Q: What is the target, and where does the binder sit?

A: It is an Adlercreutzia protein annotated as an Rpn family recombination-promoting nuclease or putative transposase, possibly just one domain. The site is a largely nonpolar surface of helices and strands, with some charged residues.

Q: Here is the target: MPKRFLKFSDRWMFNRVLCEKEVCRKVLRAALGIEVGEITYLNAEQAKEPAAASRGVRMDVFAREGSRVFDIEMQVSPEDRIGRRMRYYQAAIDATELGPGEDYGLLPESFVVFFCATDPFRAGEAVYSIERVCLDAPELVAGDDSHWRVFNASAAEDVAC

And the starting design, a 63-residue, three-helix minibinder: SKGSQFELRILLVIVKAYAKRKGVKNIDKILSNIYKKKKAKVESGDTESIKEAFIEALDEVLD

Predicted complex (target, then binder):
Amino acid sequence: MPKRFLKFSDRWMFNRVLCEKEVCRKVLRAALGIEVGEITYLNAEQAKEPAAASRGVRMDVFAREGSRVFDIEMQVSPEDRIGRRMRYYQAAIDATELGPGEDYGLLPESFVVFFCATDPFRAGEAVYSIERVCLDAPELVAGDDSHWRVFNASAAEDVAC
Amino acid sequence: SKGSQFELRILLVIVKAYAKRKGVKNIDKILSNIYKKKKAKVESGDTESIKEAFIEALDEVLD
Repeated sequence: MPKRFLKFSDRWMFNRVLCEKEVCRKVLRAALGIEVGEITYLNAEQAKEPAAASRGVRMDVFAREGSRVFDIEMQVSPEDRIGRRMRYYQAAIDATELGPGEDYGLLPESFVVFFCATDPFRAGEAVYSIERVCLDAPELVAGDDSHWRVFNASAAEDVAC
Repeated sequence: SKGSQFELRILLVIVKAYAKRKGVKNIDKILSNIYKKKKAKVESGDTESIKEAFIEALDEVLD
């Protein structure tokens, strides 16, 4: 069996779809429901190493648009602790986007987007939108400008013929 | 193959979620038409046809 038939959800298809700036822009617009301008940086398998003695990460796709950044991850077998993985990826973005002595206002608005083959939260939703909420005043905007999205592909039906 | 199903399911989740938010009423018909046009190549794992179907679906819902 030719190898090109076996791994379309993995590196090759993901790279072909998301490594083109206009395609990446369209995916982000559709997935996040936001307007996205020109992608000024796009890299597949982007390494982020926050500190020499800490765990590095390799992001499937990292993109920059204006003052916003996007981490896009494909999780064929998502782990039970996906929330901690997303937290660490967010931390890796923050630690590499802000240098010593820089104002915290320079942190970019960030989106950590995970596309999962199965439902990592087992709550049956197709999309989970995860935001920080002030529990004492839920209408308040926390202003951290960090956004997490988890897409559960198992909630999708096959394409109708 | 499992790879093609996963990528197709990701596409479906993205496109259907967007269509729901924006009120696109004919999304299932649009997706079915795109799939029928490329069925043999998509099912055989032709990567360019899968990519083209993915982009066409995005263009239909984003317009």

How are changes judged?

A: Each round is compared with the running best, and only improvements are kept. No binder here was made or tested; structures and outcomes alike are predictions.

Q: What do the binder changes Y18L and K36M do?

A: Tyr18 rests on target Ala30, while Lys36 has no lasting contact. Predicted affinity decreases. Leu18 meets Ala30 and Ala31, but the binder moves, and its Phe6 leaves target Met74, Val76 and Ala117. Losing that nonpolar packing may explain the drop.

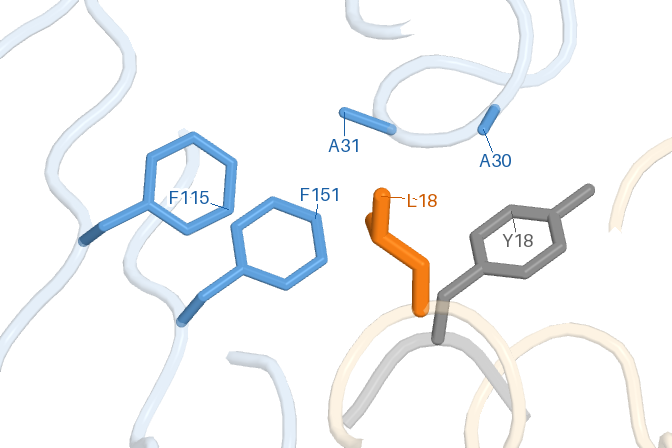
Y18L by target Ala30 and Ala31, with the old binder overlaid on the new pose, the old side chain gray, the new orange and target residues blue. Only one of the repeated predictions is pictured each time, with dashes for its possible hydrogen bonds; the text follows the consensus of the predictions, so the two can differ.

Q: What about R9G with K16M?

A: Arg9 touches target Ala153 and forms a salt bridge with Asp158; Lys16 grazes Glu157. The modelled interaction gets much stronger, making this the running best. Gly9 hardly contacts anything, while Met16 lies against target Ala126, Ala155 and Ala156. Methionine plausibly suits these alanines, and glycine may relieve crowding, but their effects cannot be separated.

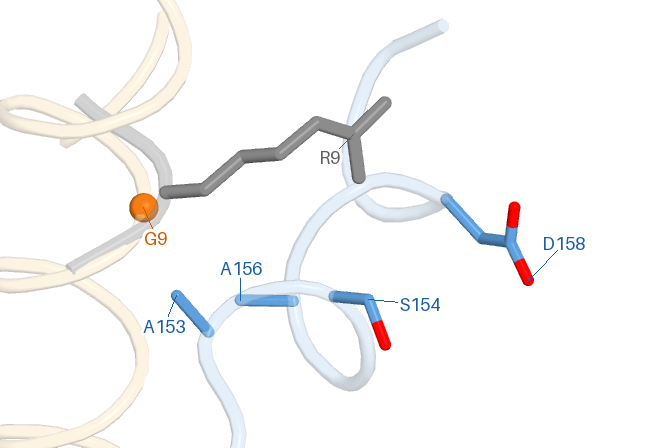
R9G by target Ala153, Ala156 and Asp158.

Q: And L31I with F54N?

A: Leu31 touches target Val159, and Phe54 meets Phe14 and Val27. Predicted binding is far weaker. Ile31 keeps Val159 and adds Ala160, but Asn54 makes no stable contact and the binder repositions. Replacing an aromatic ring with a small polar group on a nonpolar surface is the likelier cause.

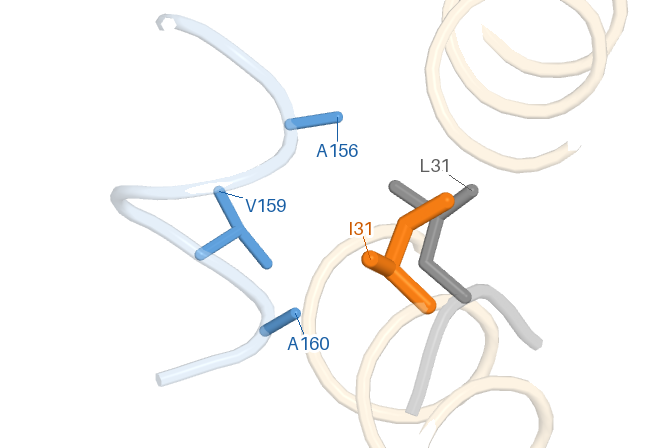
L31I by target Val159 and Ala160.

Q: How do E7S and G45S fare?

A: Glu7 lies against target Phe14, and Gly45 skims Met13. Predicted affinity holds roughly steady. Both serines only brush those same residues, probably being too small and polar to add much.

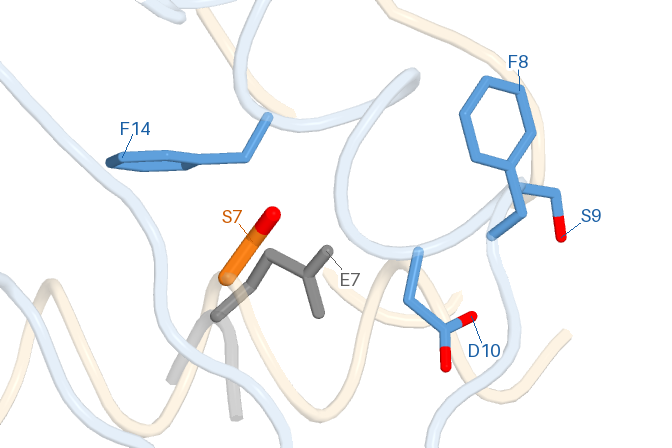
E7S by target Asp10 and Phe14.

Q: What happens with V13W?

A: Val13 sits among target Ala126, Phe151 and Ala153. The change is predicted to diminish binding sharply. Trp13 reaches Asn152 and Ala156 but loses Phe151; the binder is displaced, and its Met16 leaves both alanine partners. The space seems too tight for tryptophan.

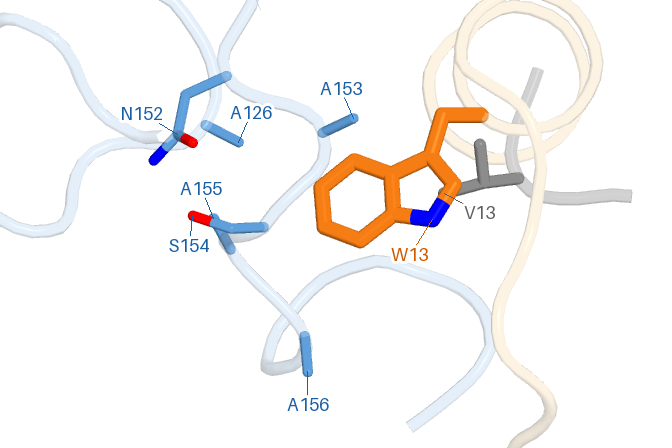
V13W by target Ala126, Asn152, Ala153 and Ala156, with the old binder overlaid on the new pose.

Q: What about D28N and T47V?

A: Asp28 grazes target Val159, and Thr47 touches Arg16 and Val17. The pair is predicted to boost binding and joins the running best. Asn28 settles against Val159, and Val47 against Met13 and Arg16. Shedding a charge or a hydroxyl beside nonpolar groups could help, though neither change is isolated.

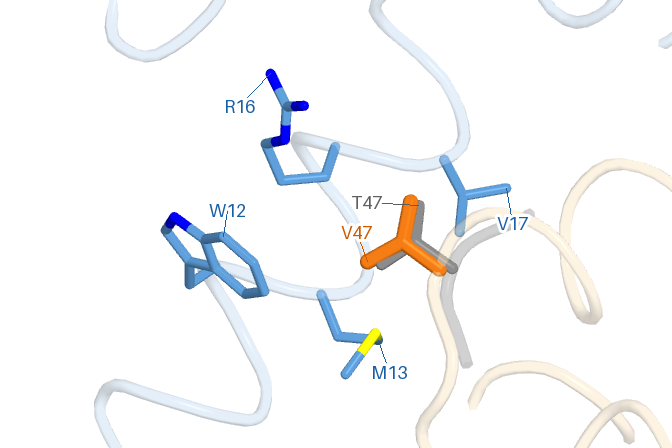
T47V by target Met13, Arg16 and Val17.

Q: And M16V with R21W?

A: Met16 covers target Ala126 and Ala156; Arg21 touches Gly33 and hydrogen-bonds to the backbone of Ala30 and Ala31. The modelled interaction is about as strong as before. Val16 scarcely reaches the alanines, while Trp21 keeps the Ala31 bond and adds Leu32 and Val127. A loss and a gain may cancel.

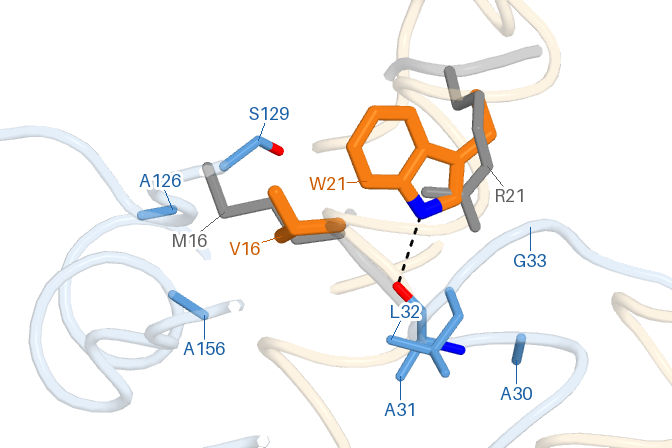
R21W and M16V by target Ala31, Leu32, Ala126 and Ala156.

Q: What does V47L do?

A: Val47 contacts target Met13 and Arg16. Predicted binding is essentially unchanged. Leu47 also reaches Val17, but binder Phe6 and Tyr35 each lose a partner. Either nonpolar side chain seems adequate.

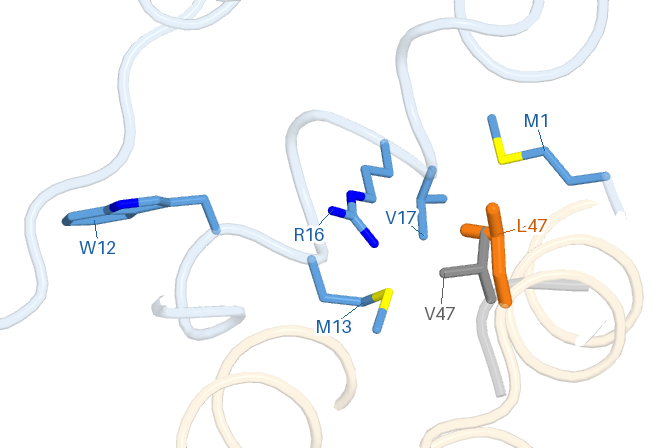
V47L by target Met13, Arg16 and Val17.

Q: And I10F?

A: Ile10 nestles against target Phe14, Met74 and Phe115. The design is about level by the score. Phe10 keeps all three and adds Cys116 and Ala153, so there appears to be room, but the contacts do not explain why filling it brings no gain.

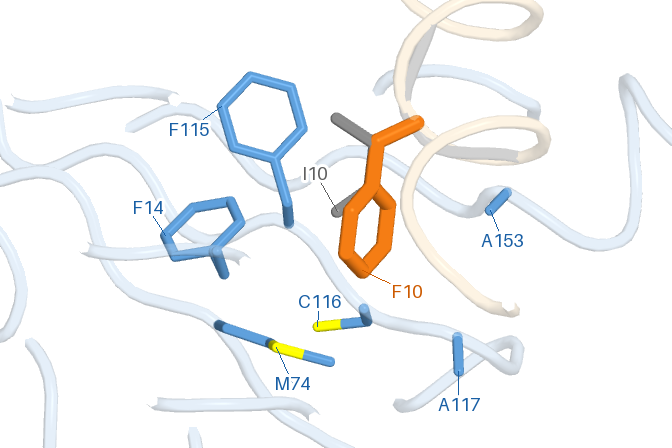
I10F by target Phe14, Met74 and Phe115.

Q: How does E7M fare?

A: In the running best, Glu7 touches target Met13. Predicted affinity increases, and the change is carried forward. Met7 spans Met13, Phe14 and Val17, and binder Gly3 gains a backbone hydrogen bond to target Asp10. Since serine, alongside G45S, gave no benefit, nonpolar reach probably matters more than simply removing the charge.

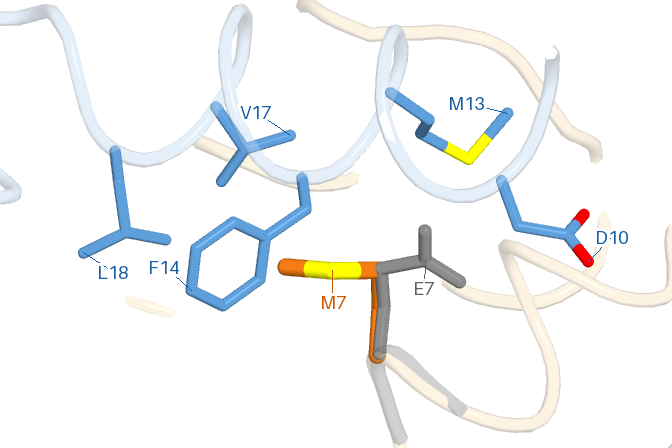
E7M by target Met13, Phe14 and Val17.

Q: What about I14T?

A: Ile14 meets target Val27, Ala30, Ala31 and Phe115. Predicted affinity stays much the same. Thr14 loses Phe115 but retains the rest, perhaps because it is branched like isoleucine.

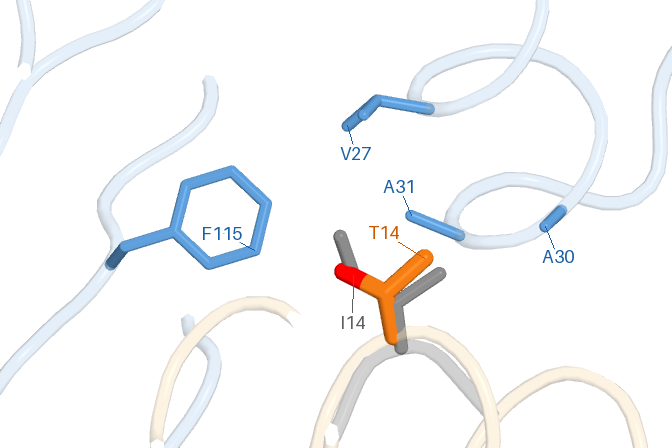
I14T by target Val27, Ala30, Ala31 and Phe115.

Q: And S49L with L62M?

A: Ser49 has no regular target partner; Leu62 lies along target Lys26, Arg29 and Ala30. The modelled interaction neither strengthens nor weakens appreciably. Leu49 remains unengaged and Met62 keeps the same partners, so the target probably meets a similar surface.

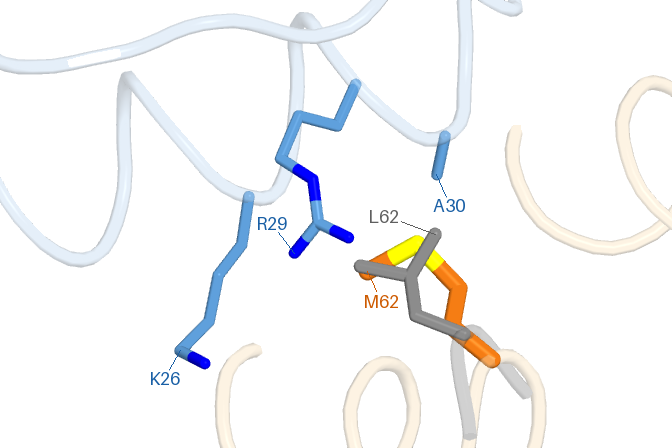
L62M by target Lys26, Arg29 and Ala30.

Q: What happens with S32K?

A: Ser32 only skims target Ala160. Predicted binding is comparable. Lys32 rests against that alanine but forms no salt bridge, and the small added contact seems to count for little.

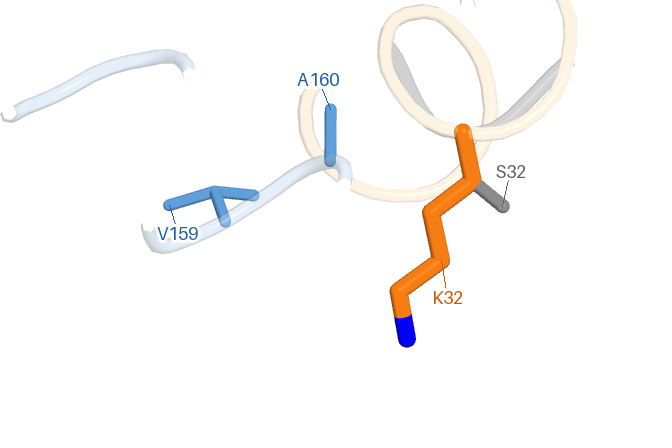
S32K by target Val159 and Ala160.

Q: How about K51Q with L62M?

A: Lys51 touches target Val17 and Val23 and pairs with the charge of Glu20; Leu62 meets Lys26, Arg29 and Ala30. Predicted affinity hardly moves. Gln51 trades the salt bridge for hydrogen bonds to the backbone of Arg16 and Val17, which may compensate. Met62 retains only Ala30.

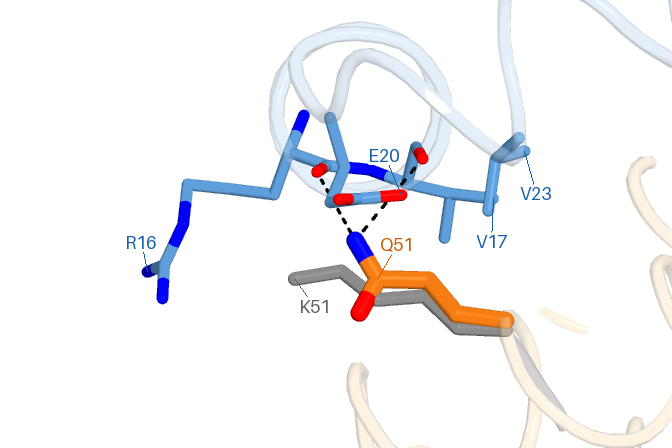
K51Q by target Arg16, Val17, Glu20 and Val23.

Q: And I10V with L62M?

A: Ile10 contacts target Phe14 and Phe115, and Leu62 has the same three partners. The result is roughly a tie by the score. Val10 keeps only Phe115, and Met62 loses Arg29. Binder Phe6 now reaches target Phe14, perhaps covering for the shorter valine.

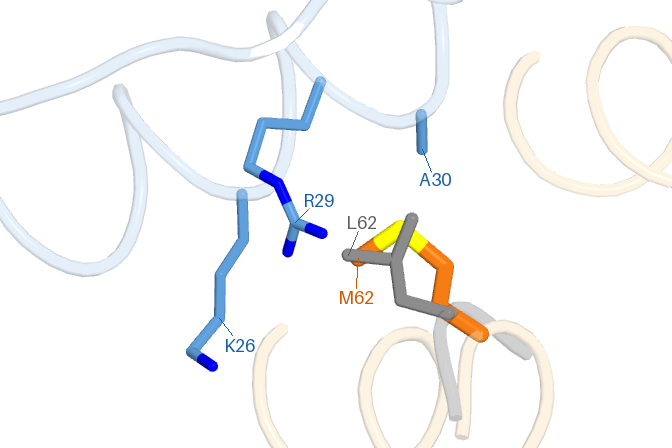
L62M by target Lys26, Arg29 and Ala30.

Q: What does R21Q do?

A: Arg21 touches target Gly33 and bonds to the backbone of Ala30 and Ala31. Predicted binding stays similar. Gln21 hydrogen-bonds to the Gly33 backbone instead. Like tryptophan, it keeps a backbone bond without a charge, suggesting that the charge is dispensable.

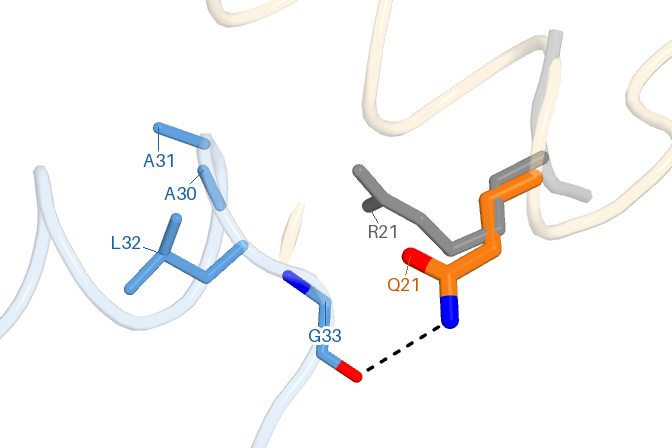
R21Q by target Ala30, Ala31 and Gly33.

Q: Which design is best overall?

A: The one carrying E7M, R9G, K16M, D28N and T47V. Its interface is confidently modelled, and its predicted binding is far stronger than the starting design's.

Its sequence is: SKGSQFMLGILLVIVMAYAKRKGVKNINKILSNIYKKKKAKVESGDVESIKEAFIEALDEVLD

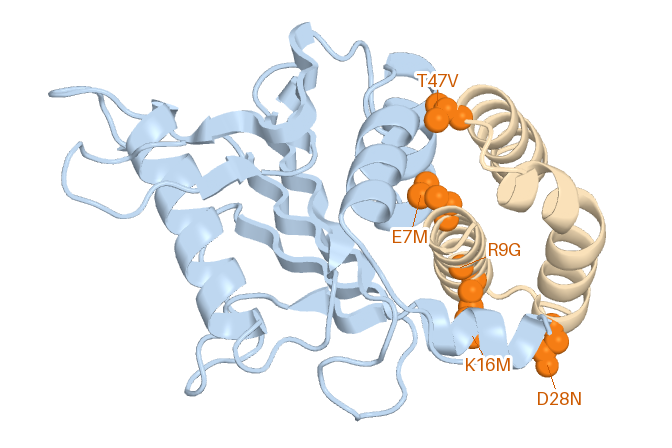
The final complex, with the target pale blue, the binder pale orange and side chains differing from the start as orange spheres.

Q: So what does this target want from a binder?

A: The predictions favor nonpolar coverage by the binder's first and third helices. In the first, Phe6 lies against target Met74, Phe115 and Ala117, and position 7 favors a long nonpolar side chain over Met13, Phe14 and Val17. Position 10 accepts valine, isoleucine or phenylalanine, while 13 appears to need something compact beside target Phe151. Gly9 with Met16 suits the target's alanine-rich patch.

In the third helix, Phe54 and Leu58 cover target Val27, and 47 takes valine or leucine. In the second, Asn28 and Leu31 meet target Val159. Positions 21 and 51 seem to need only a polar link, charged or neutral, and 14, 32 and 62 tolerate the substitutions tried.

The predictions argue against great bulk at 13 and, less certainly because they came paired with other changes, against a small polar residue at 54 or leucine at 18. Extra contacts alone do not reliably raise predicted affinity.